# Mutating a minibinder against a Methylobacteriaceae kinase

The starting design is a 63-residue minibinder that lays two helices against a kinase from Methylobacteriaceae.

Target: MDVEASPRRQRVVGLIGCPGAGKTTYARRYDPLQGWVHLTLDDLRQTFWPPDRQVYWQVRRTGWDEGARGLLHGVKVAALDAALAAGFNVVMADTHLTREVFEAELQVIEQYGLSVEWKVFDLSWEMLLARDEARREIDPSHCQPEYVLRLAYEAFRASGAWWRSLPADQVELIEP

Starting binder: MKELSKEDQKQLIRYLNTIEDLEELLDIAKKAGFSEEFIERVEEAIEQAKKELDDFIDEKLKQ

Co-folded model of the target and the binder:
């Protein structure tokens, strides 16, 4: 008798790439109606400090912003743990440019006996610029000044070795 | 801030997203041990972006 397809298994997807590389659009293929929980630091930040209520700049003026990134990352890790404990799949659509920043997430995932399916957006500088310019017409609030995009690109190029060392069956290069 | 037009709200969001992306990049660079020169470039970019936001807020909402 042929072995039937494996039972449905819990999955974790992680995206790697610069801002504007196409991660958010790609992540939409992971359907919440099929048990996918979407986790990003951007979504958490907007939940705690919605920009349309001008809360972030008020927090900045009171000095509370010093711990904000630590809080958001801690909440992301806790949300990841809760989602996996409840049996959901998870897609993490942050930049994940270096392993050091997301070691806590990796430890949580390992505790469930899971590995990450990495989707890597390895775009040239010219492609990143072109995508940012095209986005100015559609969603200017998420466009970056060129010098910011350049800094992110340089960090991506300097950090690219971490995902290149991952087992090949855990990494897929995405052409957006 | 009580008086932000739709266009000014979009501009505020752009400033905030820029600052957040830069602060994420700074955290990445420090934890991954990037050069002091690169970290300084990111820190300078953050200060510039925060100054632009502060000037924008002062111009549009408080004087």
């Amino acid at each position: 008798m042929d072995v039937e397809a494996s039972p449905r298994r819990q999955r974790v997807v992680g995206l790697i790439g610069c801002p504007g590389a196409g991660k958010t659009t790609y992540a939409r293929r992971y359907d919440p109606l099929q048990g996918w929980v979407h986790l990003t630091l951007d979504d958490l930040r907007q939940t705690f400090w919605p920009p349309d209520r001008q809360v972030y700049w008020q927090v900045r003026r009171t000095g509370w912003d010093e711990g904000a990134r630590g809080l958001l990352h801690g909440v992301k890790v806790a949300a990841l743990d809760a989602a996996l404990a409840a049996g959901f799949n998870v897609v993490m659509a942050d930049t994940h440019l270096t392993r050091e920043v997301f070691e806590a997430e990796l430890q949580v995932i390992e505790q469930y006996g899971l590995s990450v399916e990495w989707k890597v957006f390895d775009l040239s500088w010219e492609m990143l610029l072109a995508r940012d310019e095209a986005r100015r017409e559609i969603d200017p609030s998420h466009c970056q000044p060129e010098y910011v995009l350049r800094l992110a690109y340089e960090a991506f190029r300097a950090s690219g070795a971490w995902w290149r060392s991952l087992p090949a069956d855990q990494v897929e290069l995405i052409e957006p | 801030m009580k008086e932000l037009s739709k266009e000014d709200q979009k501009q505020l969001i752009r400033y905030l997203n820029t600052i957040e992306d830069l602060e994420e990049l700074l955290d990445i660079a420090k934890k991954a041990g990037f050069s002091e020169e690169f970290i300084e470039r990111v820190e300078e970019a953050i200060e510039q972006a925060k100054k632009e936001l502060d000037d924008f807020i002062d111009e549009k909402l408080k004087q």

Binder helix 1 runs past the target's charged Asp42, Arg45 and Arg69 toward Thr98 and Val101. Helix 2 covers target Tyr147 and Leu151. All structures and binding effects here are predicted by computation, not measured. Each design mutates the template, the best binder so far, and its mutations carry forward only if it ranks higher.

## Design 1

Problem: Binder Arg14 touches target Ser141, and binder Glu23 lies near the target's like-charged Asp65. What does R14K/E23D do?

Solution: The rank holds. Both contacts persist and Asp23 adds a salt bridge to target Arg69. Conserving both charges probably limits the effect.

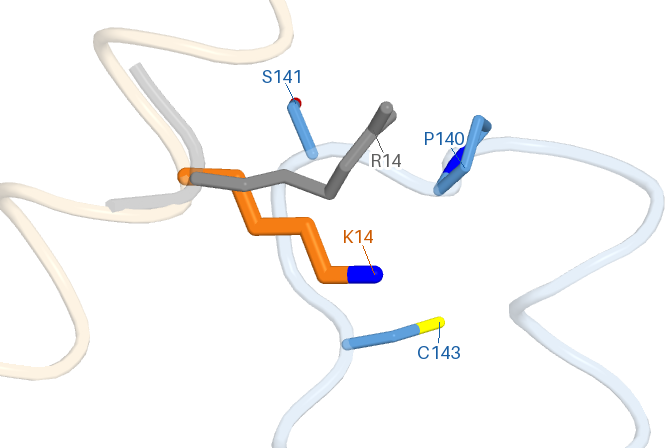
R14K beside target Pro140, Ser141 and Cys143, with the old side chain gray, the new orange and target residues blue. Dashes in these pictures mark polar contacts in a single prediction; the description keeps to bonds found in a majority of the models.

## Design 2

Problem: In helix 2, Asp54 pairs with target Arg61 and Ile57 touches target Trp57, while Lys50 and Asp58 lack steady partners. How does K50R/D54E/I57Y/D58T fare?

Solution: It ranks lower. None of the new residues holds a target contact, so the lost interactions may be responsible.

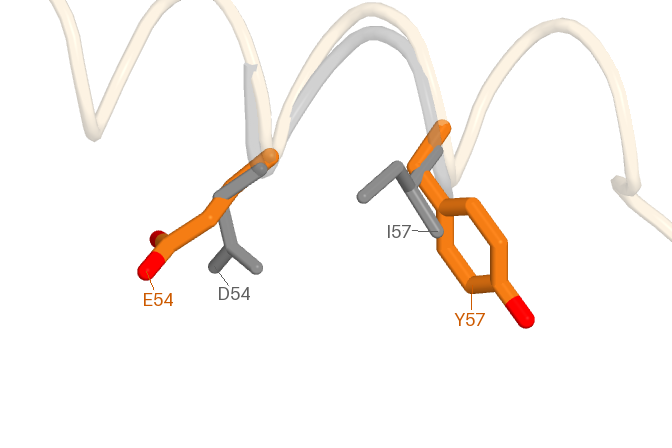
I57Y and D54E, with the old binder overlaid on the new pose and no target residue close enough to draw.

## Design 3

Problem: Binder Ile13 and Ile57 touch target Pro51 and Trp57, respectively. What follows from I13F/I57T?

Solution: Predicted affinity stays level. Phe13 still meets target Pro51, while Thr57 loses its partner, suggesting that contact is dispensable.

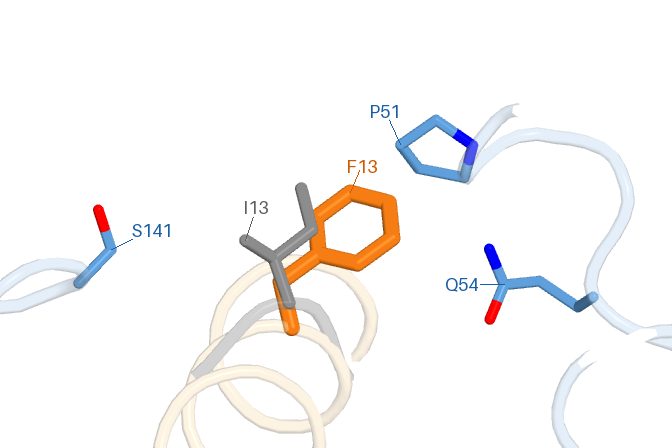
I13F with target Pro51, Gln54 and Ser141.

## Design 4

Problem: Binder Ala32 rests against target Thr98, and binder Ile57 against target Trp57. Where does A32K/I57A rank?

Solution: It is inferior by the score. Lys32 pairs with target Glu100 and Ala57 keeps its contact, but binder Ile28 leaves target Leu97. Lysine may be too long here.

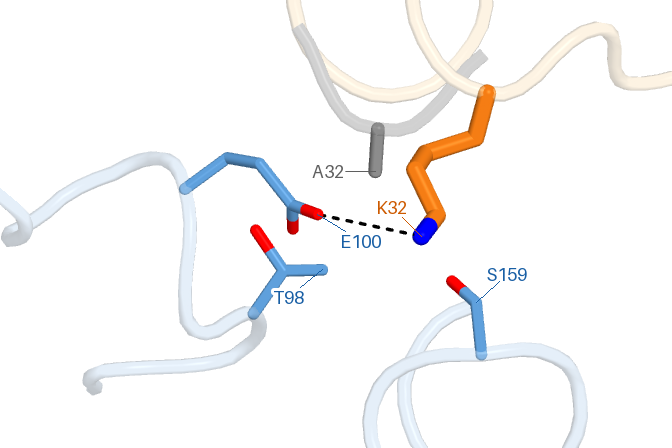
A32K with target Thr98, Glu100 and Ser159.

## Design 5

Problem: Binder Glu20 bridges target Arg45 and Arg69. Binder Asp27, Ala32 and Asp54 meet target Arg69, Thr98 and Arg61, respectively. What does E20Q/D27M/A32N/D54E do?

Solution: Computed binding goes down. Gln20 hydrogen-bonds to target Arg45, Met27 disengages, and Asn32 and Glu54 only graze the target. Several losses probably add up.

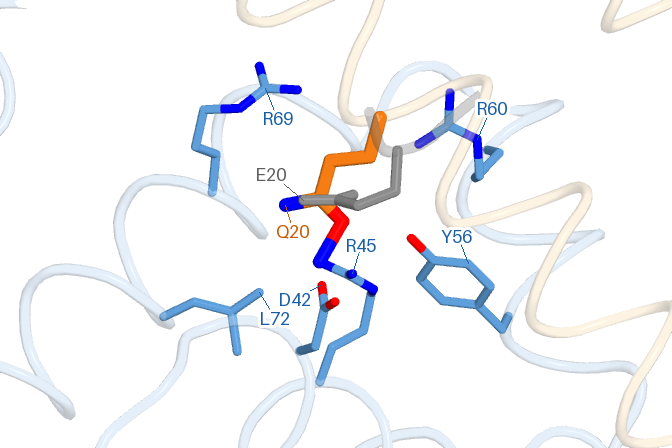
E20Q with target Asp42, Arg45 and Arg69.

## Design 6

Problem: In helix 1, Asp21 hydrogen-bonds to target Gln144 near target Asp42, and Glu23 neighbors target Asp65. How does D21N/E23Y fare?

Solution: It ranks higher and becomes the template. Asn21 keeps the hydrogen bond, and Tyr23 just brushes target Asp65. Removing two acids from beside target acids plausibly relieves repulsion.

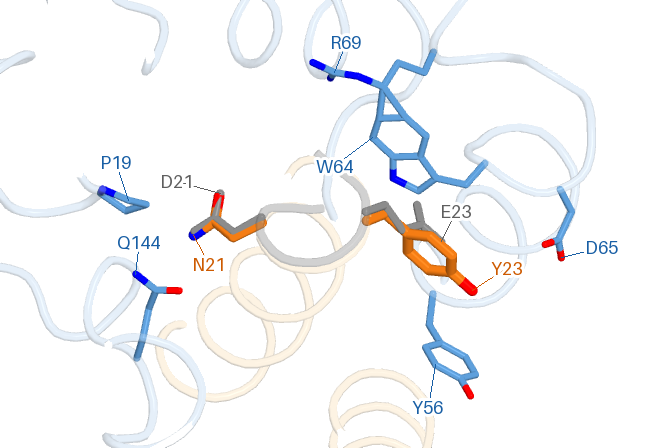
E23Y and D21N with target Trp64, Asp65 and Gln144.

## Design 7

Problem: Binder Leu16 touches target Tyr56, and binder Lys31 touches target Val101. What follows from L16F/K31L?

Solution: Computed binding is much the same. Leu31 keeps its partner, and Phe16 reaches target Trp57, Arg60, Arg61 and Trp64. The contacts leave the tie unexplained.

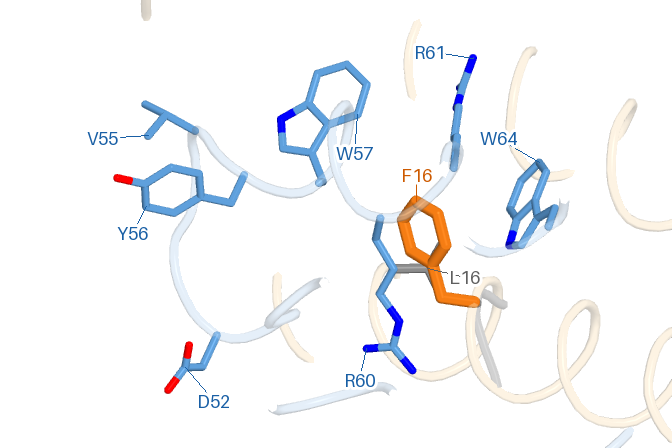
L16F with target Tyr56, Trp57, Arg60, Arg61 and Trp64.

## Design 8

Problem: Binder Ile19 and Leu61 have no lasting target partners. Where does I19A/L61K rank?

Solution: It roughly ties the template. Ala19 meets target Trp64 and Lys61 stays free. Small contact losses elsewhere may offset the addition.

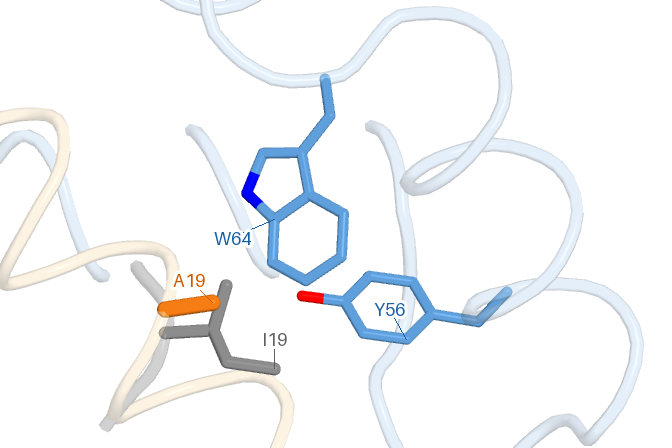
I19A with target Tyr56 and Trp64.

## Design 9

Problem: Binder Arg14 lies along target Pro140, Ser141 and Cys143, and binder Lys31 against target Val101. What does R14N/K31Y do?

Solution: Predicted affinity decreases. Asn14 hydrogen-bonds to that loop's backbone and Tyr31 keeps its contact, but the binder shifts. Lost contacts with target Tyr56, Arg45 and Thr95 may explain the drop.

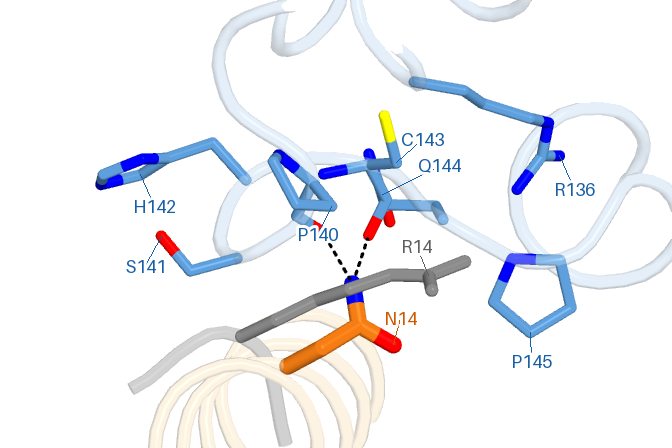
R14N with target Pro140, Ser141 and Cys143.

## Design 10

Problem: Binder Leu4 lacks a steady partner, and binder Tyr23 grazes target Asp65. How does L4G/Y23F fare?

Solution: The rank hardly moves. Gly4 stays free and Phe23 leans on target Trp64, so the tyrosine hydroxyl seems unnecessary.

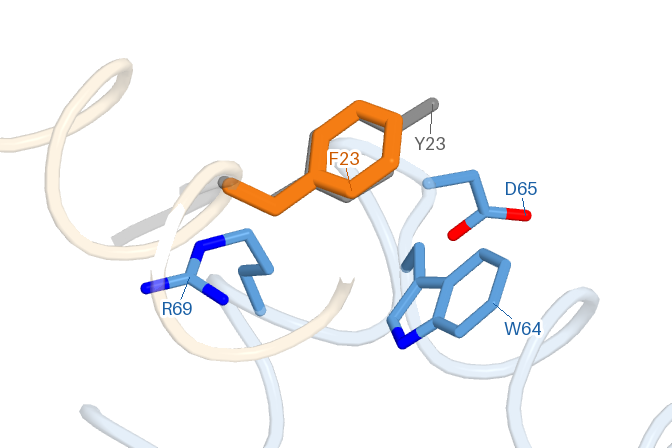
Y23F with target Trp64, Asp65 and Arg69.

## Design 11

Problem: Binder Glu20 pairs with target Arg45, while binder Ile57 now lacks a steady partner. What follows from E20R/I57E?

Solution: Predicted affinity is about unchanged. Arg20 pairs with target Asp42 but approaches target Arg45 and Arg60, while Glu57 pairs with target Arg61. Attraction and repulsion may cancel.

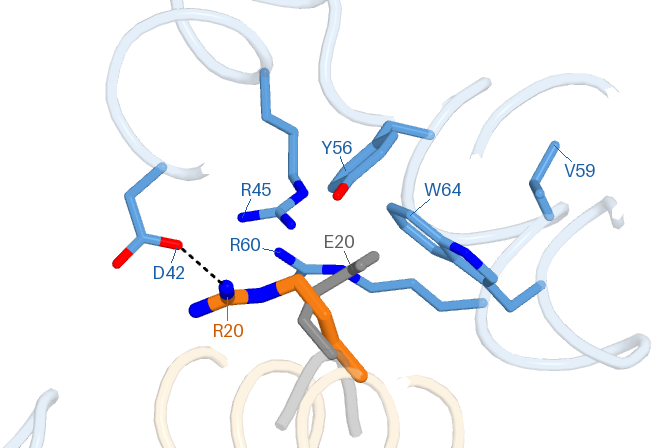
E20R with target Asp42, Arg45 and Arg60.

## Design 12

Problem: Binder Asn21, Tyr23, Asp27 and Ala32 meet target Gln144, Asp65, Arg69 and Thr98, respectively. What does N21H/Y23E/D27A/A32E do?

Solution: It is a far poorer predicted binder. His21 keeps the hydrogen bond and Glu23 bridges target Arg60 and Arg69, but Ala27 forfeits a salt bridge. Placing Glu23 and Glu32 beside target Asp65 and Glu100 probably adds repulsion.

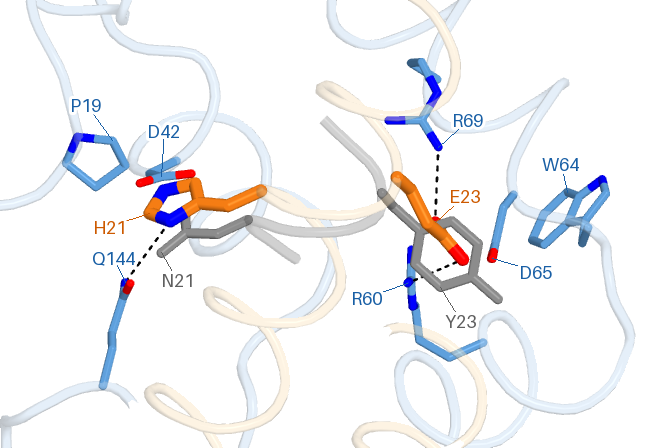
Y23E and N21H with target Arg60, Asp65, Arg69 and Gln144.

## Design 13

Problem: Binder Lys31 touches target Val101, and Ala45 in helix 2 touches target Tyr147. Where does K31L/A45G rank?

Solution: Superior by the score, it becomes the template. Leu31 covers target Glu100 and Val101, and the Gly45 backbone hydrogen-bonds to target Tyr147. K31L brought no gain alongside L16F, so glycine or the combination may matter.

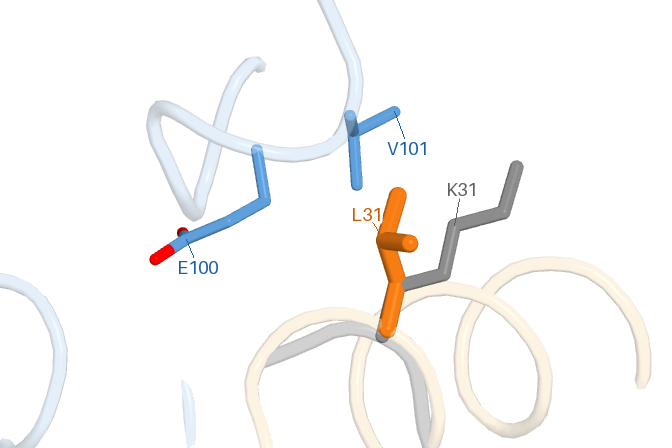
K31L with target Glu100 and Val101.

## Design 14

Problem: Binder Thr18 touches target Pro145; Glu20 meets target Arg45, Arg60 and Trp64; Ile28 covers target Leu97, Thr98 and Val101; and Ile57 touches target Trp57. How does T18A/E20N/I28A/I57L fare?

Solution: Computed binding goes up, making this the template. Ala18 keeps its contact, Asn20 retains target Arg45 and Trp64, and Leu57 grazes target Val55. Ala28 gains a backbone hydrogen bond to target Thr98. Smaller side chains may seat helix 1 closer, though no mutation is isolated.

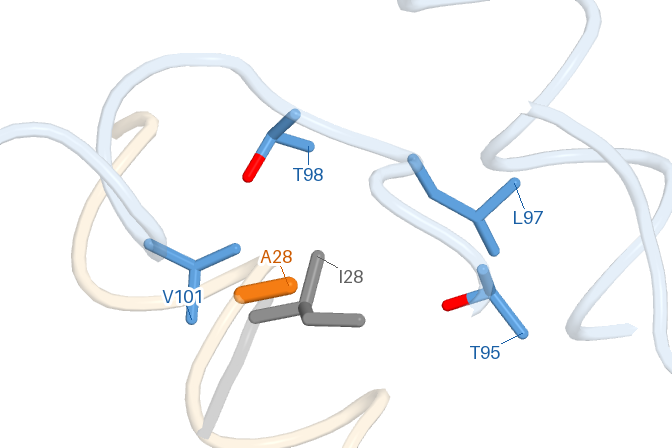
I28A with target Leu97, Thr98 and Val101.

## Design 15

Problem: Binder Ala18 rests on target Pro145, and binder Val42 on target Leu151. What follows from A18E/V42F?

Solution: Predicted affinity decreases sharply. Both contacts survive and Phe42 adds target Ala155, but binder Asn21 loses its bond to target Gln144 and binder Leu25 leaves target Leu151. The added bulk may wedge the surfaces apart.

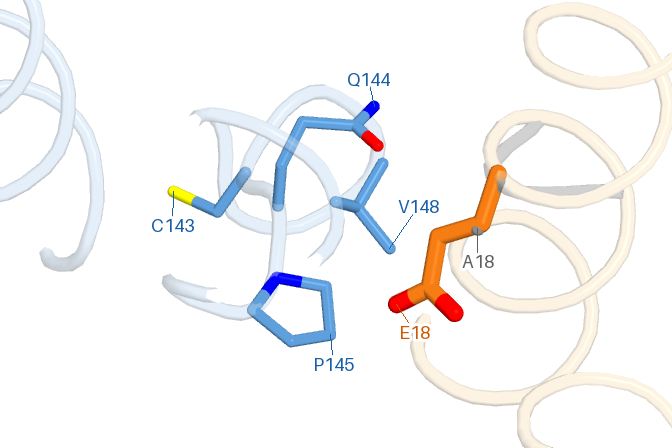
A18E with target Gln144, Pro145 and Val148.

## Design 16

Problem: Binder Glu3 has no regular partner, and binder Leu12 touches target Val55. What does E3K/L12F do?

Solution: Computed binding stays level. Lys3 remains free, while Phe12 reaches target Asp52, Arg53 and Tyr56, perhaps an even trade.

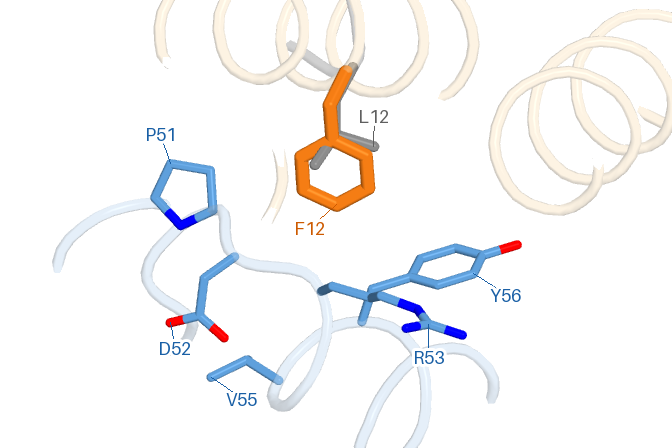
L12F with target Asp52, Arg53, Val55 and Tyr56.

## Design 17

Problem: Binder Leu25 sits against target Leu151 and Ala152, while binder Ile46 lacks a steady partner. Where does L25V/I46V rank?

Solution: It ranks alongside the template. Val25 keeps both contacts and Val46 gains none, so shorter hydrophobic side chains apparently suffice.

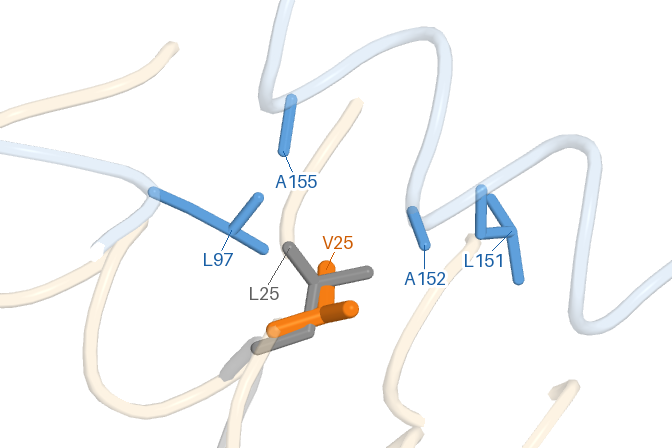
L25V with target Leu151 and Ala152.

## The final design and what this target wants

Design 14 is the best overall and ranks far higher than the start, with a confidently predicted interface. It carries T18A/E20N/D21N/E23Y/I28A/K31L/A45G/I57L.

Final binder: MKELSKEDQKQLIRYLNAINNLYELLDAAKLAGFSEEFIERVEEGIEQAKKELDDFLDEKLKQ

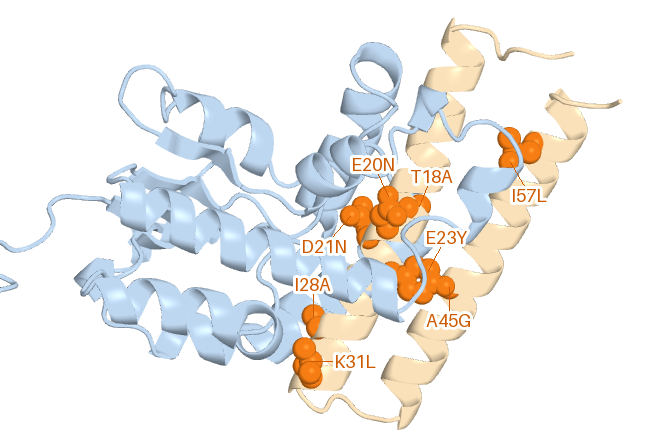
The final complex, with the target pale blue, the binder pale orange and mutated side chains as orange spheres.

Mutations always came in groups, so preferences at single positions are inferences. In helix 1, the predictions favor a neutral hydrogen-bonding residue at 21 for target Gln144, an aromatic at 23 beside target Trp64, and acids at 24 and 27 for target Arg45 and Arg69. Asparagine suits position 20, which seems not to need a negative charge.

They also favor small residues at binder positions 18, 28, 32 and 45, and leucine at 31 against target Val101. Binder Leu22, Leu25, Phe34, Phe38 and Val42 supply a hydrophobic face for target Val148, Leu151 and Ala155.

The predictions argue against acids facing target acids, enlarging binder Ala32, and adding bulk at 18 and 42 together. Replacements of binder Asp27 or Asp54 appear only in lower-ranked designs, so both are best kept.